Mutating a minibinder against a head-tail connector protein

Our target was a head-tail connector protein from Erwiniaceae, or possibly one domain of it. The site was a largely helical surface, with hydrophobic side chains bordered by polar and charged ones.

Here is the target sequence: MILKIAAIKQQLRLEEDDTNEDSLLEAIGMAAESRTATLLNRPIYASESERPDGDDVGMVATADLRLAMLMLVSHFYEHRSSVSDFEQTATPMAYEWIVRPYRFIPL

And here is the starting binder, 76 residues long: SEEERERFIAALRAALIQLRRAEERGEDIASAEEEVARAFRRVLRSFTGLTEEEIERLIRRLISAARVLVRFEDSQ

Predicted structure:
């Protein structure tokens, strides 16, 4: 995972020692990473050492991509018990503004 | 709009620089976060289609994420 569980807990203001939601937080982190990779149309890696040789399309997560994914984690976590999200436009808008320049456009 | 995006990204970069400097200097981070929040609020209020609730939620999430990045950047 690109987002470590400690970073996710700090994003959500949760105690490091409270492990009651670890499985949920890992799932939310993976969902944010997967959506970002899908939107960018490219693999995203936590570090250069994790990028396979020959994967010229993939990229290492930049600081602003990590920031965008953390915001998406907040969105998913705070709406996990609600199905009505369509009135909340600011976080998805800002997320797309941050990640859009990294989108891979094949030629 | 593209102008709104550019203003937002500029504000984000300035916020990251300001929070990183406050962390490095051992300054009062809460005060730095308040100054950053005020700057973001000014920019976001100029955008159309955002409610005050949406603006405050976005600011909270942005500042929290920026603080995480500043604090975990040195562990990489």
């Amino acid at each position: 995972m690109i987002l470590k569980i400690a970073a996710i807990k700090q994003q959500l203001r949760l105690e490091e020692d409270d492990t009651n939601e670890d499985s949920l937080l890992e799932a939310i982190g993976m969902a944010a990473e997967s959506r970002t990779a899908t939107l960018l149309n490219r693999p995203i890696y936590a570090s250069e050492s994790e990028r396979p040789d020959g994967d010229d399309v993939g990229m290492v997560a930049t600081a602003d991509l990590r920031l965008a994914m953390l915001m998406l984690v907040s969105h998913f976590y705070e709406h996990r018990s609600s199905v009505s999200d369509f009135e909340q436009t600011a976080t998805p808008m800002a997320y797309e503004w941050i990640v859009r320049p990294y989108r891979f456009i094949p030629l | 709009s593209e102008e709104e995006r550019e203003r937002f990204i500029a504000a984000l970069r300035a916020a990251l620089i300001q929070l990183r400097r406050a962390e490095e200097r051992g300054e009062d981070i809460a005060s730095a976060e308040e100054e950053v929040a005020r700057a973001f609020r000014r920019v976001l209020r100029s955008f159309t289609g955002l409610t005050e609730e949406e603006i405050e939620r976005l600011i909270r999430r942005l500042i929290s994420a920026a603080r995480v990045l500043v604090r975990f950047e040195d562990s990489q």

Every structure I describe, and every gain, loss or tie, was computed rather than measured.

At the outset, the binder's first helix lay against target Leu67, Ala94, Trp97 and Ile98, while its third helix ran from target Ala90 past Met71 to Ala7. All mutations were in the binder. Each variant was built on, and compared with, the best design so far, which I call the template.

1. Serine 64 to aspartate with arginine 71 to glutamate left predicted binding about where it was. Position 64 exchanged hydrogen bonds to target Gln11 for a salt bridge to target Arg13, and Glu71 hydrogen-bonded to target Gln10, which the arginine had only grazed. The trades may have balanced, and neither was kept.

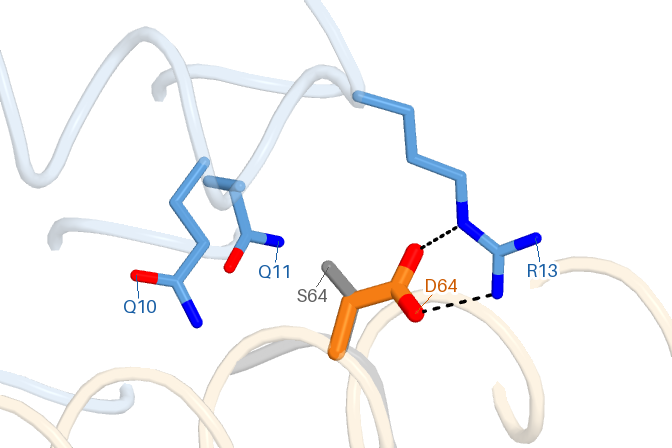
Serine 64 to aspartate near target Gln10, Gln11 and Arg13, with the old side chain gray, the new one orange and target residues blue. Throughout, dashed lines are the polar contacts of just the one model drawn; only those that persist from model to model count as bonds in the text.

2. The computed affinity of the glutamine 76 to asparagine variant came out roughly even with the template's. This terminal residue went from brushing target Lys4 to having no lasting contact, so there was probably little to lose. The template stood.

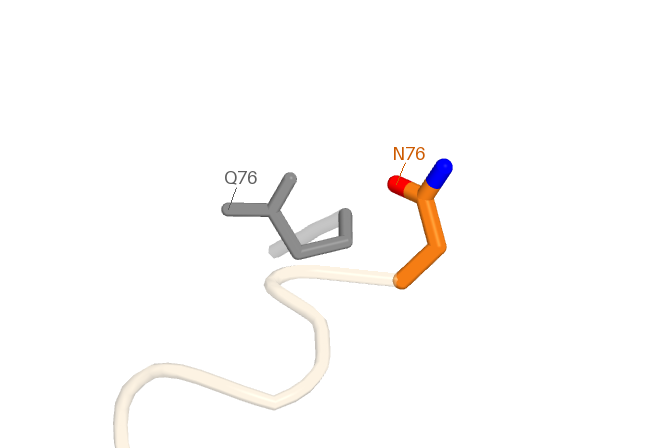
Glutamine 76 to asparagine, with the old binder overlaid on the new pose and no target residue near enough to draw.

3. Phenylalanine 47 to tryptophan with leucine 69 to glutamine made a far weaker predicted binder, which was dropped. Phe47 had rested on target Trp97, and Leu69 on target Arg66 and Leu67, but the variant could not be placed reliably. A polar amide against leucine, or an oversized ring, could have been responsible.

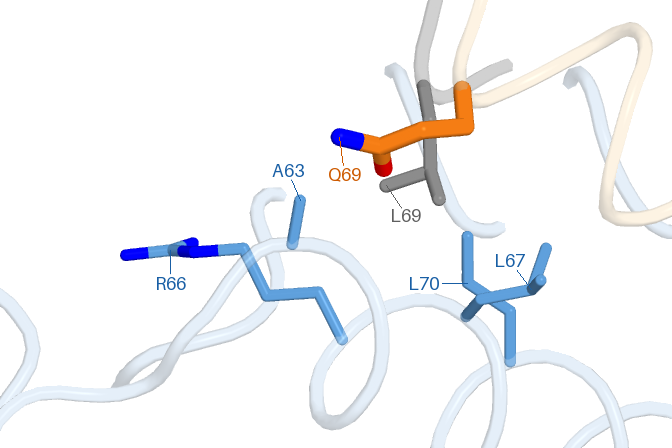
Leucine 69 to glutamine, with target Ala63, Arg66, Leu67 and Leu70.

4. The form carrying leucine 58 to proline, alanine 65 to aspartate and phenylalanine 72 to tyrosine was predicted to grip much less tightly. It had no dependable pose and was discarded. Leu58 had met target Ala90 and Ala94, Ala65 target Leu67 and Leu70, and Phe72 target Ala6 and Ala7. Proline in a helix and a charge against leucines were both plausible causes.

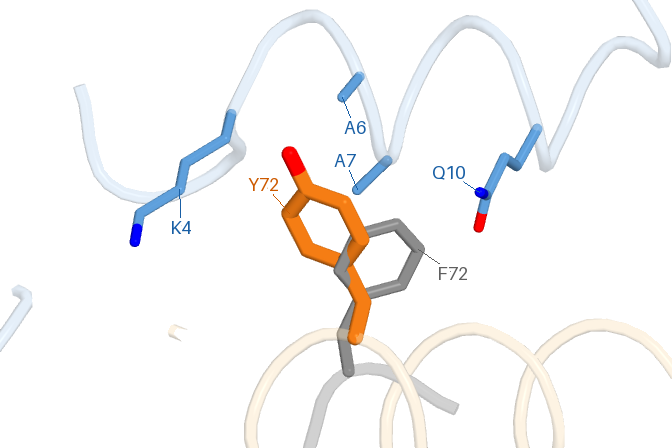
Phenylalanine 72 to tyrosine, with target Lys4, Ala6, Ala7 and Gln10.

5. Leucine 50 to methionine and phenylalanine 72 to isoleucine, placed in the template, hardly shifted modelled binding. Position 50 loosened its hold on target Ala90 and Met93, as did position 72 on target Ala6 and Ala7. The thinner contacts did not explain the tie, and the template stayed.

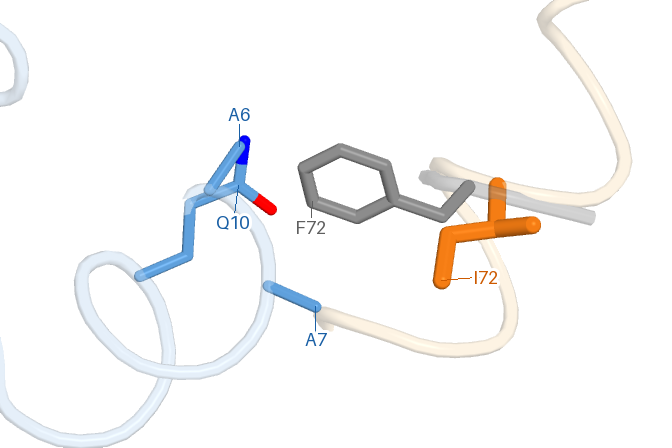
Phenylalanine 72 to isoleucine, with target Ala6, Ala7 and Gln10.

6. For arginine 5 to alanine, predicted affinity came out about level. Alanine still touched target Trp97. It gave up a hydrogen bond to that residue's backbone but also removed a positive charge near target Arg100, perhaps an even exchange. It was not carried forward.

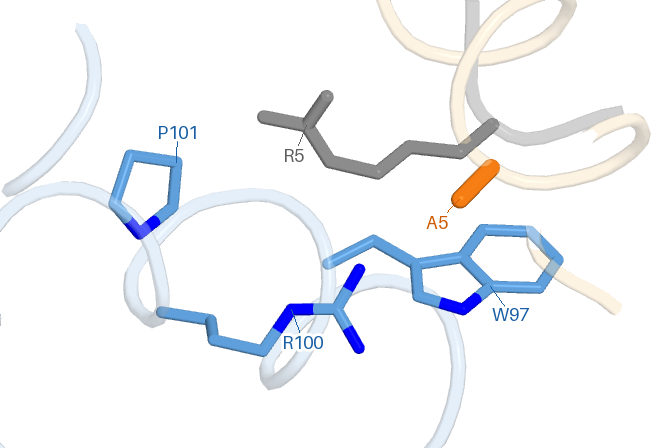
Arginine 5 to alanine, with target Trp97, Arg100 and Pro101.

7. Arginine 61 to glutamate, leucine 69 to valine and glutamine 76 to asparagine together made a stronger predicted binder. Glu61 kept a hydrogen bond to target Thr91, but lost the arginine's packing against target Ser74 and His75 and its salt bridge to Glu78. Val69 retained target Arg66 and Leu67 and added Ala63, while Asn76 made no stable contact. A closer fit at 69 may have helped, though nothing isolated it. All three entered the template.

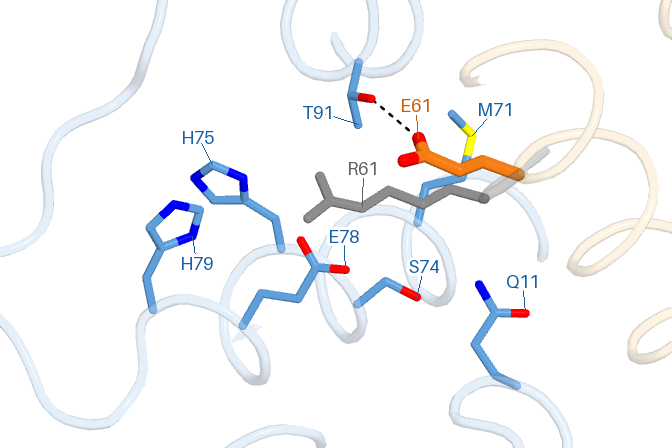
Arginine 61 to glutamate, with target residues including Ser74, His75, Glu78 and Thr91.

8. The phenylalanine 72 to valine form was expected to grip less tightly. The ring had spanned target Ala6, Ala7 and Gln10, whereas valine reached only Ala7. Valine may have been too small, although the earlier tie with isoleucine suggested that lost contact was not the whole story. Phe72 stayed.

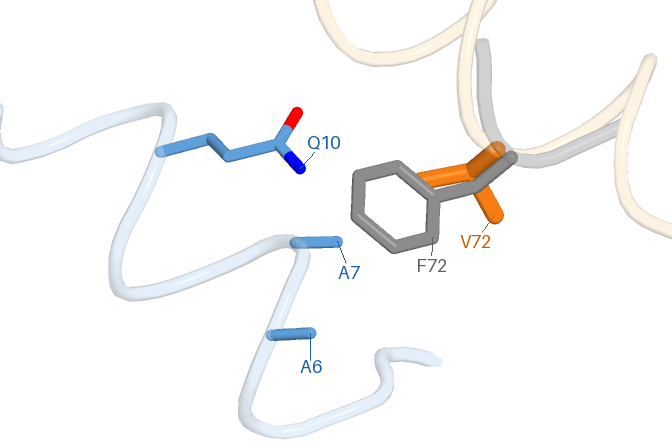
Phenylalanine 72 to valine, with target Ala6, Ala7 and Gln10.

9. Leucine 58 to phenylalanine, leucine 62 to tyrosine and glutamate 73 to lysine shifted computed binding sharply for the worse. No trustworthy pose emerged, and none was kept. Leu58 had sat against target Ala90 and Ala94, and Leu62 against target Met71, while Glu73 only skimmed target Ala63. Rings may have been too bulky where the leucines had fitted.

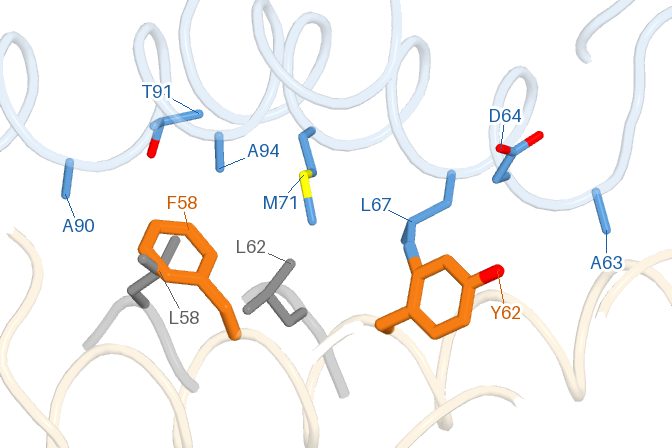
Leucine 58 to phenylalanine and leucine 62 to tyrosine, with target residues including Met71, Ala90 and Ala94.

10. The predicted affinity of the valine 68 to methionine variant came out far behind. Valine had nestled among target Ala7, Gln10, Gln11 and Leu70, and this mutation alone left the binder's placement uncertain. Both side chains are hydrophobic, so I would infer that the space suited a short, branched shape. Val68 remained.

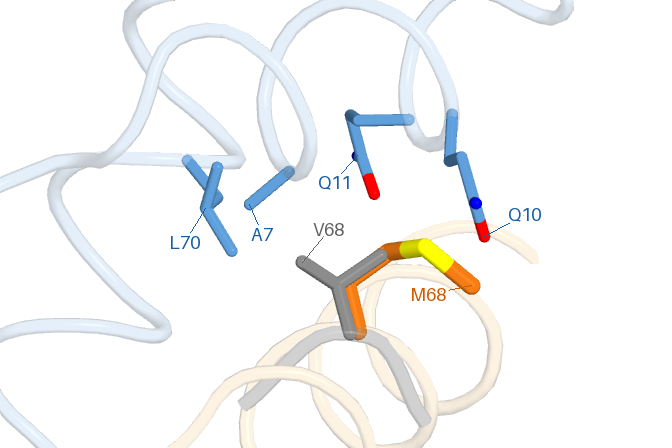
Valine 68 to methionine, with target Ala7, Gln10, Gln11 and Leu70.

11. Arginine 5 to lysine with phenylalanine 47 to methionine was a stronger binder in the predictions. Both positions leaned on target Trp97 before and after, so the contacts offered no clear reason. Flexible methionine might have settled better against the ring, but the credit belonged to the pair, and this became the template.

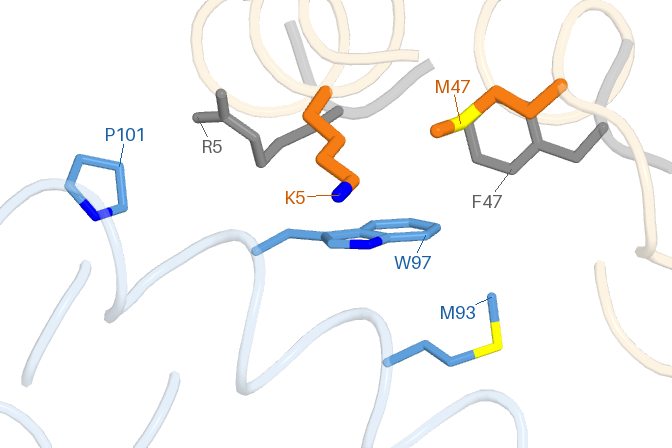
Arginine 5 to lysine and phenylalanine 47 to methionine, with target Met93, Trp97 and Pro101.

12. With lysine 5 to glutamate, arginine 13 to threonine and arginine 71 to glutamine, the modelled grip loosened. Glu5 gained a salt bridge to target Arg100, and Gln71 kept a hydrogen bond to target Gln10 without the packing. Thr13 lost the salt bridge to target Asp64 and the hydrogen bond to target Tyr102, which may have outweighed the gain. The template was unchanged.

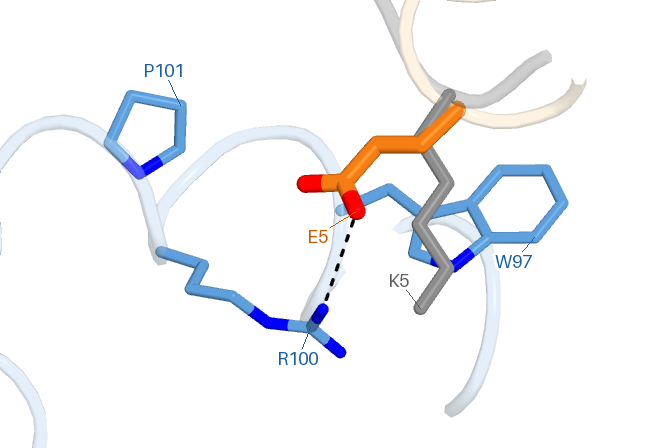
Lysine 5 to glutamate, with target Trp97, Arg100 and Pro101.

13. Phenylalanine 8 to tryptophan, isoleucine 9 to valine and leucine 58 to lysine moved predicted binding unfavorably. Trp8 held target Trp97 and Ile98 but lost Ala94, and Val9 still met target Trp97. Lys58 also let go of target Ala94, and binder Leu62 left target Met71. Uncovering this hydrophobic stretch was a likely cost, and the variant was set aside.

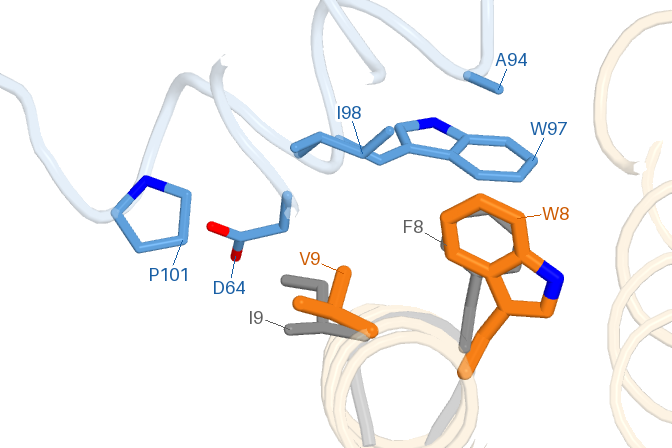
Phenylalanine 8 to tryptophan and isoleucine 9 to valine, with target residues including Ala94, Trp97 and Ile98.

14. The computed affinity of the leucine 12 to valine variant came out ahead. Valine preserved the contacts with target Leu67 and Ile98, while binder Arg13 gained packing against target Asp64, and binder Leu16 against target Leu67. The shorter side chain perhaps let its neighbours settle closer. Val12 joined the template.

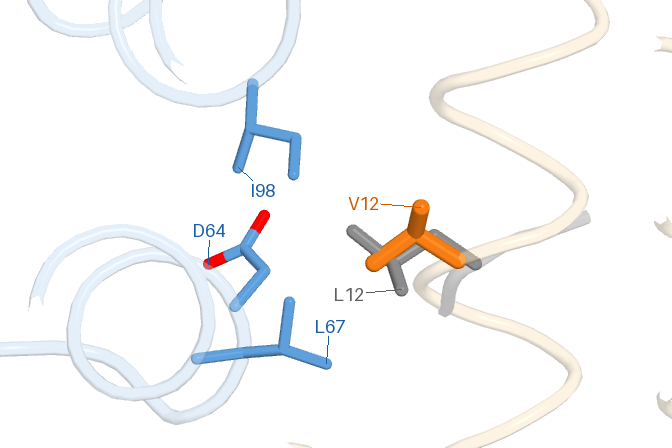
Leucine 12 to valine, with target Asp64, Leu67 and Ile98.

15. Arginine 71 to glutamate with phenylalanine 72 to valine gave a weaker predicted binder, which was not kept. Glu71 hydrogen-bonded to target Gln10 instead of lying against it. Val72 this time retained the ring's partners, though binder Leu58 lost target Ala90. The local contacts explained little, but the result agreed with valine's earlier showing at 72.

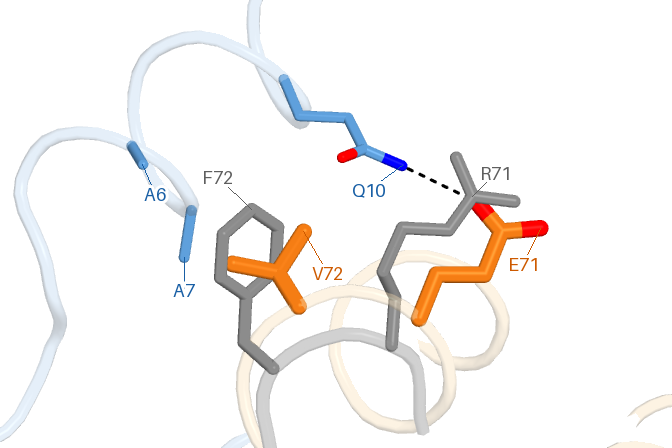
Arginine 71 to glutamate and phenylalanine 72 to valine, with target Ala6, Ala7 and Gln10.

16. The form with phenylalanine 8 to methionine, leucine 58 to threonine and glutamate 73 to lysine was predicted to hold less tightly. Met8 merely grazed target Ile98, Thr58 scarcely reached target Ala94, and Lys73 had no consistent partner. Binder Glu61 also lost its hydrogen bond to target Thr91. Thinner packing around target Ala94 again seemed the likely cause, and the template stood.

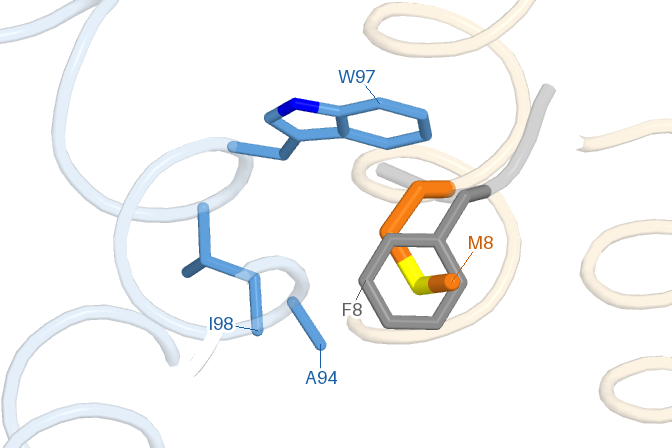
Phenylalanine 8 to methionine, with target Ala94, Trp97 and Ile98.

17. Alanine 66 to leucine shifted modelled binding unfavorably. Leucine pressed on target Leu67, which alanine had only brushed, and polar contacts appeared with target Glu78 and Gln11. However, binder Arg13, Leu16 and Leu58 lost packing against target Asp64, Leu67 and Ala90, respectively. The added bulk may have acted as a wedge. Ala66 stayed.

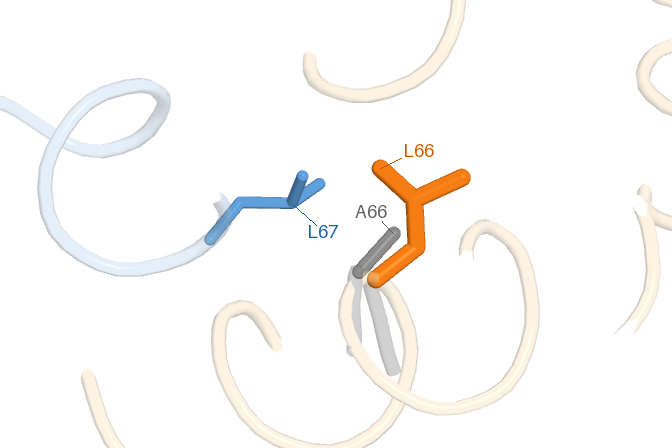
Alanine 66 to leucine, with target Leu67.

18. For leucine 16 to tryptophan, arginine 71 to lysine and phenylalanine 72 to leucine, predicted affinity fell far behind. Trp16 kept target Ala63 but lost Asp64 and Leu67, Lys71 hardly reached target Gln10, and Leu72 held only target Ala7. New hydrogen bonds to target Gln11 apparently could not offset poorer packing along both binder helices, and the variant was dropped.

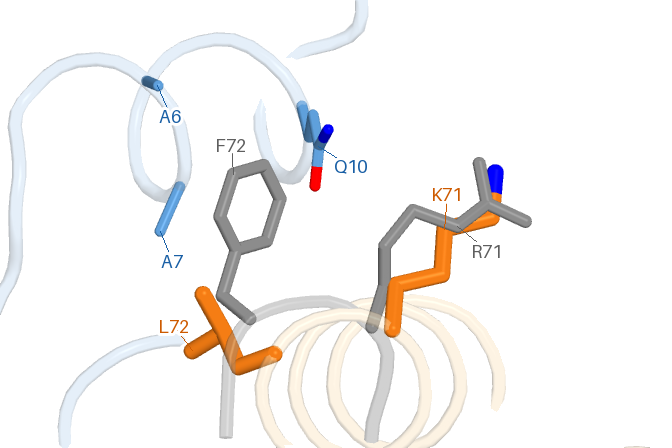
Arginine 71 to lysine and phenylalanine 72 to leucine, with target Ala6, Ala7 and Gln10.

The best design overall was variant 14, predicted to bind far better than the start. It carried Lys5, Val12, Met47, Glu61, Val69 and Asn76.

Here is its sequence: SEEEKERFIAAVRAALIQLRRAEERGEDIASAEEEVARAFRRVLRSMTGLTEEEIERLIRELISAARVVVRFEDSN

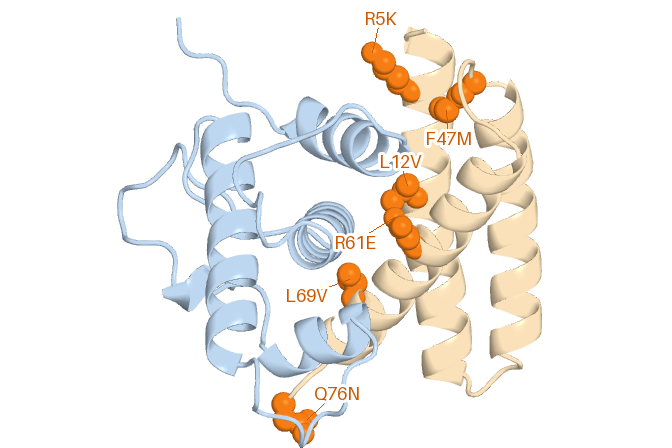
The final complex, with the target pale blue, the binder pale orange and side chains that differ from the start as orange spheres.

So what did this target want? The predictions favored hydrophobic cover from target Ala90 to Ile98, supplied by binder Phe8 and Leu58, with binder Lys5, Ile9 and Met47 around target Trp97 and binder Leu62 on target Met71. Every variant replacing Phe8 or Leu58 did worse, though always with other mutations present.

Around target Leu67 and Leu70, they favored compact binder side chains: valine at 12, 68 and 69, and alanine at 65 and 66, with Leu16 alongside. The evidence was cleanest at 12, 66 and 68, each of which was changed alone. Over target Ala6, Ala7 and Gln10, they preferred the broad ring of binder Phe72 to valine, although isoleucine was tolerated in one pairing. Polar support came from binder Arg13, reaching target Asp64 and Tyr102, and from binder Glu61, reaching target Thr91.

The predictions argued against extra bulk at the snug positions and, less directly, against proline in the third helix or polar groups at binder positions 58, 65 and 69. Above all, they favored preserving the fit of both helices over gaining a new salt bridge or hydrogen bond.